The target is a DUF424 domain-containing protein from unclassified Candidatus Micrarchaeota.

Target sequence: MKTTSARSDDMYLKLHEQGKDRVIALCDRELLGGIFKQGQLCLDLKKHRSFYEGELCTEEEAMPKLEGFASINAVGKKSISFLKKAGLLKGLGILIQGVPHAQVYRVKI

Starting minibinder: MRVPLNAILPSGELVEGWIEIERRRDEKGRIYYIFRFSVDGKEYEEVFRSKRELFRYLREKGFRPEITENEDEITLNPPYPLLSFLQ

This is the structural model for those sequences.
């Protein structure tokens, strides 16, 4: 079991189920509880800890948990890199004090 | 139908929203598309005559739409200027 040996690579993953829809919050482990500001932008992970603070996962553990997502809200370089590796994200998102924040929406037409 | 999302506003507040793209037919059977977006109590709606026009609009707003192998579904990557909707 490799989850305990890769703590620096761990991400918080929280699944929010809204009826049939799965909303996933991802946050780099070391960022939770932080407040990041740049200009008029604020990324407040202290106030919104409960939205992001879920299960600690390695990338390997997180990948199957993404199945069937409606949207993902992700914070941090490691969480963003993970989504890029999964083929779900191509952009950089927005940087606030060096912390990237990005979202992925799966929309049916 | 509506895809739920959660966004952090420039102020740092976490808000709920949704996004929806509908395909409809007019009285002559011509296909058109309706984009709807709701966040922070504001709603946006735009109508397009083709998927190409819809994708051009989405890219201009900062979305990066990607069509999946199922042509009835797209993945919208984070709109770099999502915040322009919220201002």
């Amino acid at each position: 079991m490799k989850t305990t040996s890769a703590r620096s690579d761990d991400m918080y993953l929280k699944l929010h189920e809204q009826g049939k829809d799965r909303v996933i919050a991802l946050c780099d482990r070391e960022l939770l509880g932080g407040i990041f500001k740049q200009g008029q932008l604020c990324l407040d992970l202290k106030k919104h800890r409960s939205f992001y603070e879920g299960e600690l996962c390695t990338e390997e553990e997180a990948m199957p948990k993404l199945e069937g997502f409606a949207s993902i809200n992700a914070v941090g370089k490691k969480s963003i890199s993970f989504l890029k590796k999964a083929g779900l994200l191509k952009g950089l998102g927005i940087l606030i004090q060096g912390v990237p924040h990005a979202q992925v929406y799966r929309v049916k037409i | 139908m509506r895809v739920p999302l959660n966004a952090i506003l420039p102020s740092g507040e976490l808000v709920e929203g949704w996004i929806e793209i509908e395909r409809r037919r007019d009285e002559k059977g011509r296909i058109y598309y309706i984009f709807r977006f709701s966040v922070d109590g504001k709603e946006y709606e735009e109508v397009f005559r083709s998927k190409r026009e819809l994708f051009r609009y989405l890219r201009e707003k900062g979305f990066r739409p990607e069509i999946t192998e199922n042509e009835d579904e797209i993945t919208l990557n984070p709109p770099y200027p999502l915040l322009s909707f919220l201002q």

All structures and binding outcomes here are computer predictions, not measurements.

## Round 1

Binder Leu5, a first-strand residue resting against target Tyr105, changes to Glu. Predicted affinity is lower. Glu5 hydrogen-bonds to Tyr105, but binder Pro78 loses target Gln103, and a charge probably suits this site less than a hydrocarbon. The starting design remains the template, the best design so far, on which each round builds.

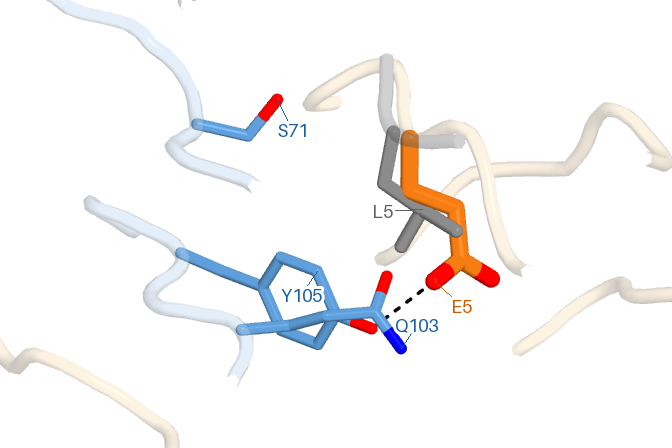
Leu5 to Glu beside target Ser71, Gln103 and Tyr105, with the old side chain gray, the new one orange and target residues blue. Dashes in these pictures mark polar contacts in a single prediction; some don't hold up in repeat predictions, and the text doesn't count them.

## Round 2

Binder Ser11, in a loop grazing target Cys42, becomes Asn. The prediction hardly moves. Asn11 makes the same marginal contact and is not kept.

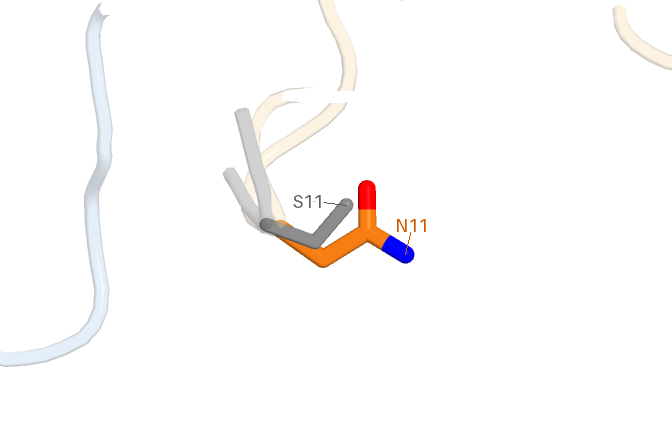
Ser11 to Asn, with no target residue near enough to draw.

## Round 3

Ser11 to Asn returns alongside Thr75 to Ile, in the binder's fifth strand, where Thr contacts target Val104. The result is a predicted gain, and both enter the template. Ile75 lies against target Arg106, which now forms a salt bridge with binder Glu73. Since Asn11 alone was neutral, Ile75 is the likely cause, perhaps by steadying the arginine.

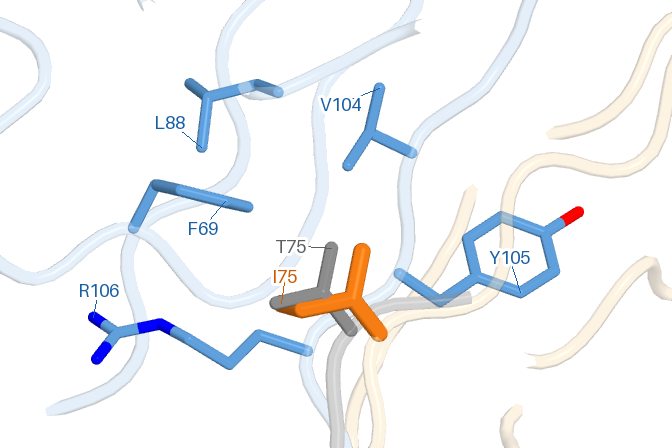
Thr75 to Ile among target Phe69, Leu88, Val104, Tyr105 and Arg106.

## Round 4

Binder Glu73, which touches target Lys108 as well as pairing with Arg106, becomes Tyr. Predicted affinity is about the same, so Glu stays. Tyr73 contacts target Arg106, Val107 and Lys108, and this broader packing may offset the lost salt bridge.

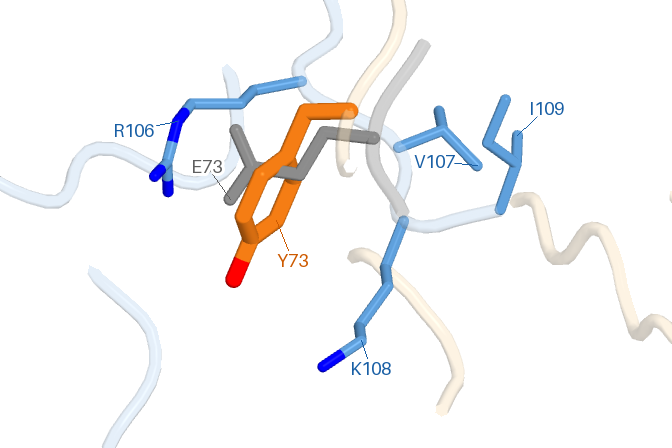
Glu73 to Tyr near target Arg106, Val107 and Lys108.

## Round 5

The binder takes Ala7 to Leu and Asn77 to Gly. Ala7 skims target Asn73 and Gln103, while loop residue Asn77 touches target Leu89 and hydrogen-bonds to the Leu88 backbone. The pair is expected to hurt and is dropped. Leu7 meets target Gln103 and Tyr105, but binder Pro78 loses both, and Gly77 gives up the asparagine's contacts. Crowding or a loosened loop could be responsible.

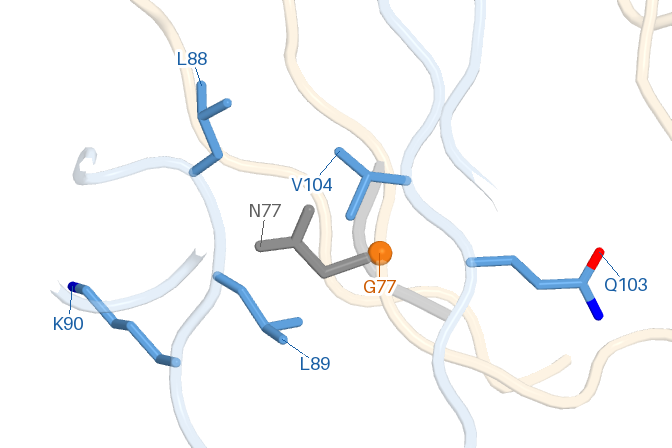
Asn77 to Gly near target Leu88, Leu89 and Lys90.

## Round 6

The replacements are Pro10 to Met and Leu76 to Val. Binder Pro10 touches target Leu41 and shares a backbone hydrogen bond with Cys42. Binder Leu76 pairs with the backbone of target Tyr105 and contacts both Tyr105 and Val107. A predicted loss leaves the template unchanged. The backbone bonds survive and Met10 adds target Gln40, but Val76 no longer reaches Val107, one possible explanation.

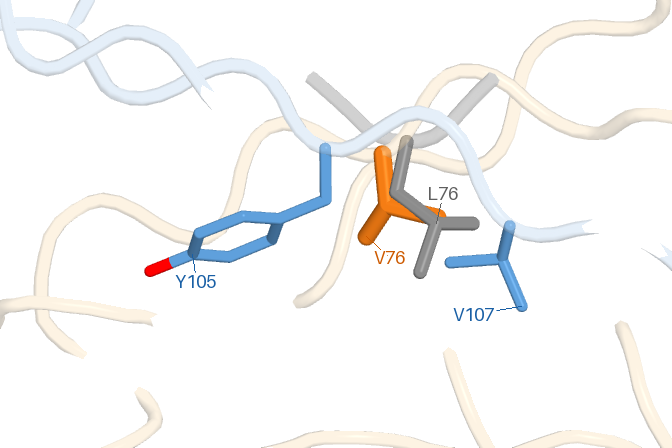
Leu76 to Val beside target Tyr105 and Val107.

## Round 7

Binder Gly12, whose backbone hydrogen-bonds to target His48, becomes His, and the salt-bridging Glu73 becomes Met. This combination is expected to reduce affinity and is discarded. His12 presses against target Cys42, whose backbone bond to binder Pro10 disappears. Met73 makes the same contacts as the tolerated Tyr, so suspicion falls more on bulk at position 12.

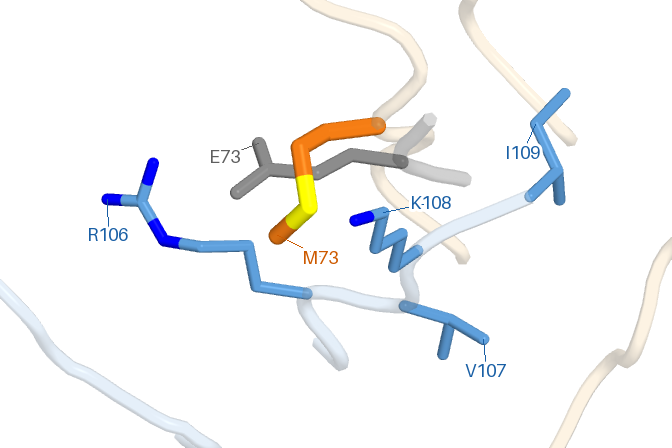
Glu73 to Met near target Arg106, Val107 and Lys108.

## Round 8

Val3 to Trp accompanies Leu76 to Val. Binder Val3 sits against target Ala70 and Val107, and Leu76 against Tyr105 and Val107. The predicted loss is large, and neither is kept. No reliable bound arrangement emerges. Since Val76 allowed one in round 6, Trp3 may be too big for its site.

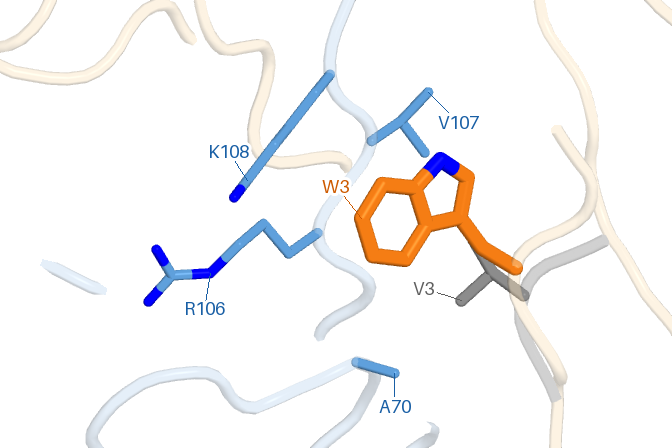
Val3 to Trp near target Ala70 and Val107.

## Round 9

Binder Glu13, salt-bridged to target Lys47, becomes Met, and loop residue Pro79, without a stable target contact, becomes Arg. Predicted affinity holds roughly level, and the template stands. Met13 only brushes target Lys47 and His48, and Arg79 brushes Ile94. The salt bridge seems dispensable, although a new bond from the binder's Asn6 backbone to target Tyr105 may compensate.

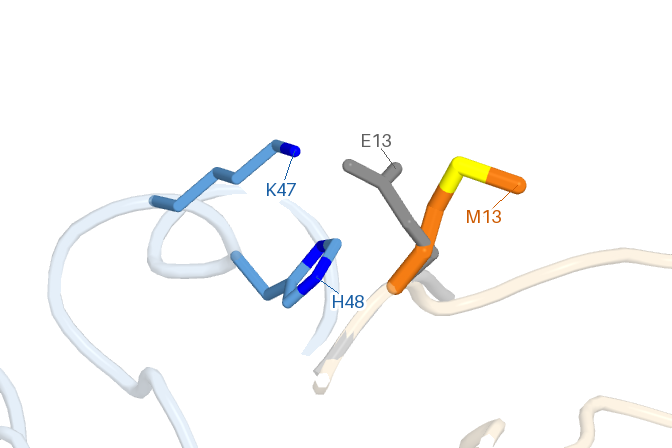
Glu13 to Met beside target Lys47 and His48.

## Round 10

Next come Asn6 to Leu and Ile74 to Pro. Binder Asn6 touches target Phe51 and bonds through its backbone to Asn73, while binder Ile74 pairs with target Val107 and touches Ile109. Predicted affinity falls, so both are set aside. Leu6 adds target Val23 but loses the backbone bond. Pro74 keeps its contacts, yet neighboring Glu73 lets go of target Arg106, suggesting that proline may distort the strand.

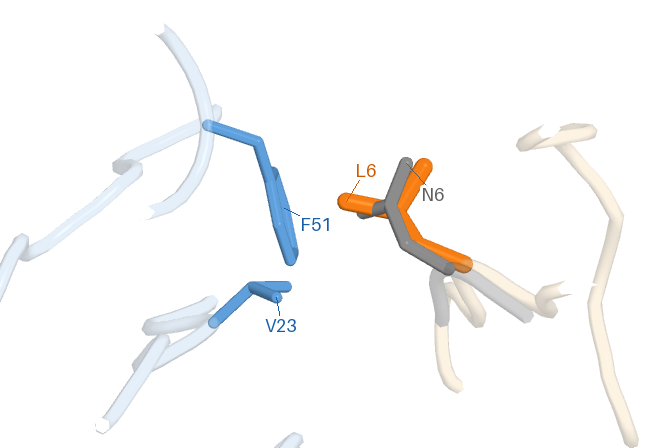
Asn6 to Leu near target Val23 and Phe51.

## Round 11

Binder Asn6, beside target Phe51, now changes alone, to Tyr. This is expected to enhance affinity, and Tyr6 joins the template. It contacts target Val23 and Phe51, hydrogen-bonds to Gln18 and preserves the backbone bond to Asn73. A ring with a polar tip appears well matched to a greasy patch with a polar edge.

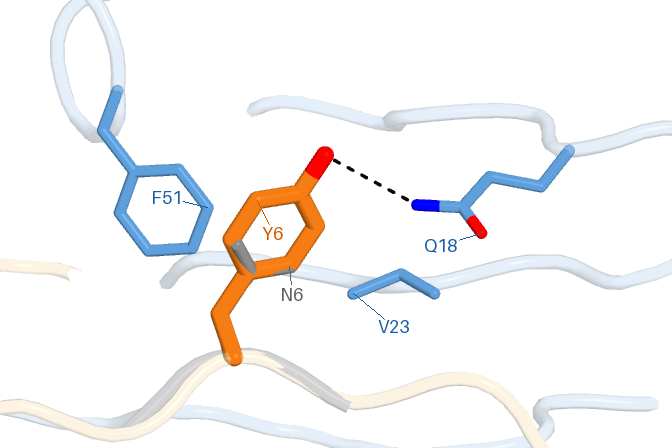
Asn6 to Tyr among target Gln18, Val23 and Phe51.

## Round 12

Binder Thr68, a loop residue with no lasting target contact, becomes Ser. Predicted affinity is lower, and Thr stays. Ser68 also stays clear of the target, so the contacts offer no explanation.

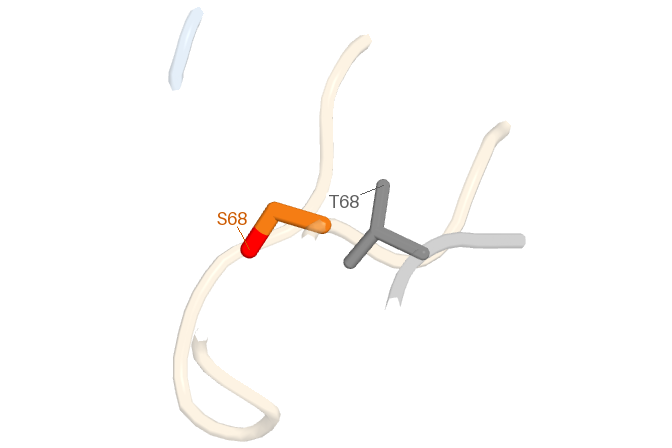
Thr68 to Ser, with no target residue close enough to show.

## Round 13

Binder Val3, against target Ala70 and Val107, becomes Ile, while Gly12, bonded to target His48, becomes Leu. Predicted affinity drops sharply, and neither carries forward. Ile3 adds target Tyr105, but binder Leu76 loses it. Leu12 meets target Cys42 and forfeits the His48 bond, and binder Pro10 detaches from Leu41 and Cys42. As in round 7, a side chain at position 12 may displace the loop, though Ile3 could share the blame.

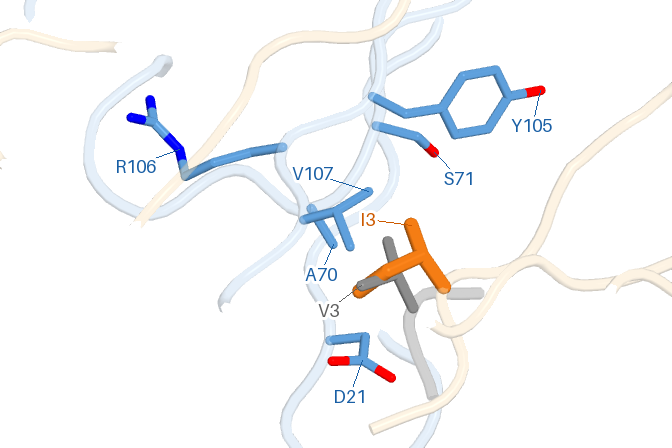
Val3 to Ile near target Ala70, Tyr105 and Val107.

## Round 14

The binder receives Phe48 to Leu and Pro79 to Lys. Phe48, in the fourth strand, has no persistent target contact, and Pro79 now grazes target Ile94 and Gln103. The pair is expected to help and enters the template. Neither new residue holds the target, but binder Met1 reaches target Lys20 and Asn77 bonds to the Lys90 backbone, while binder Glu66 loses its salt bridge to Lys90. The effect seems indirect and cannot be assigned to either replacement.

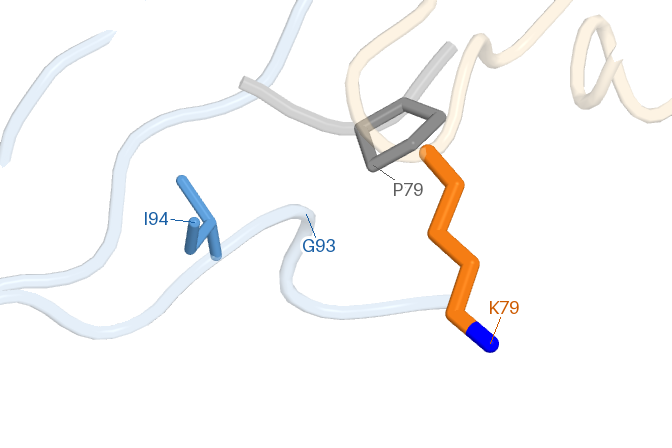
Pro79 to Lys near target Gly93 and Ile94.

## Round 15

Binder Leu5, against target Tyr105, shrinks to Ala. A predicted loss follows, and Leu is retained. Ala5 still touches Tyr105, but binder Met1, Pro4 and Phe63 lose target Lys20, Ala70 and Tyr105, respectively. Together with round 1, this suggests the site needs both leucine's size and its nonpolar character.

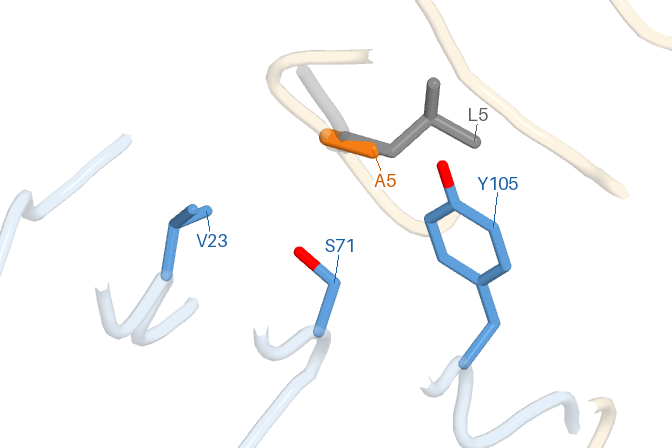
Leu5 to Ala near target Val23, Ser71 and Tyr105.

## Round 16

Ile19 to His, in the binder's second strand, comes with Leu76 to Ile. Both original residues contact target Tyr105 and Val107. Predicted affinity is much lower, and the template is unchanged. Both new residues keep Tyr105 but miss Val107, and the three contacts lost in round 15 vanish again. A polar ring and altered branching probably fit this hydrophobic cluster poorly, though their effects cannot be separated.

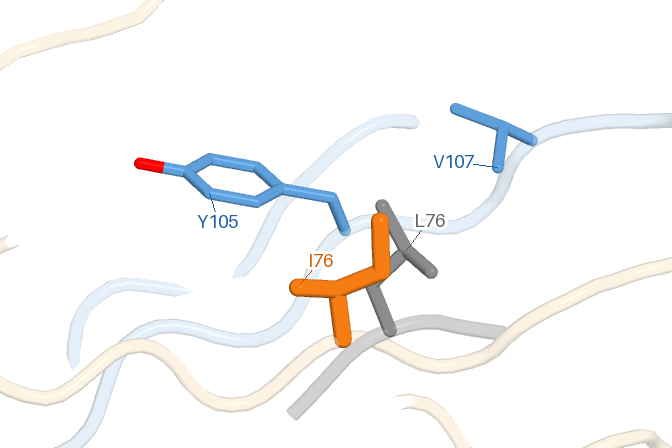
Leu76 to Ile beside target Tyr105 and Val107.

## Round 17

Binder Leu76, against target Tyr105 and Val107, becomes Arg, and Lys79, with no regular target contact, becomes Met. The pair is expected to reduce affinity and is not adopted. The binder docks differently, with Met79 against target His101 and Gln103 and Arg76 making no stable contact. A charge in leucine's nonpolar site may force the shift.

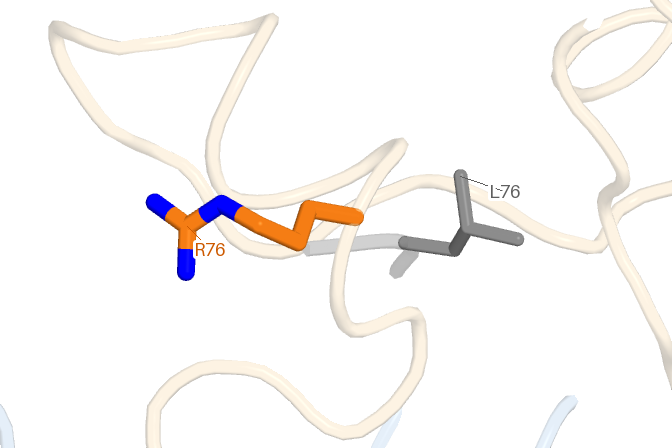
Leu76 to Arg, with the old binder laid onto the new pose and no target residue near enough to draw.

## The resulting design

The best design is the round 14 template, carrying Asn6 to Tyr, Ser11 to Asn, Phe48 to Leu, Thr75 to Ile and Pro79 to Lys. Its predicted affinity is far higher than the starting design's, and its interface is modelled with confidence.

Final sequence: MRVPLYAILPNGELVEGWIEIERRRDEKGRIYYIFRFSVDGKEYEEVLRSKRELFRYLREKGFRPEITENEDEIILNPKYPLLSFLQ

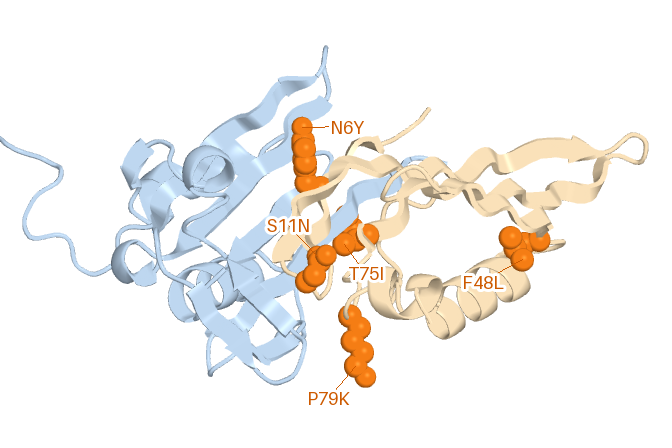
The whole final complex, with the target pale blue, the binder pale orange and side chains that differ from the start as orange spheres.

## What the target wants

The predictions favor a binder whose residues 72, 74 and 76 pair backbone to backbone with target Ile109, Val107 and Tyr105. Binder Val3, Leu5, Ile19 and Leu76 supply well-fitted hydrophobic side chains around Tyr105 and Val107. Tyr is favored at binder position 6, spanning target Gln18, Val23 and Phe51, and Ile at 75, against target Arg106. Gly12 appears to leave room for the backbone bond between binder Pro10 and target Cys42, while Asn77 ties its loop to the target backbone. The salt bridges from binder Glu13 and Glu73 look more negotiable.

The predictions disfavor charging or shrinking binder position 5, and Ser at 68 for unclear reasons. With less certainty, because these replacements came in pairs, they also argue against bulk at 3 or 12, His at 19, Pro at 74, Gly at 77, and Val, Ile or Arg at 76.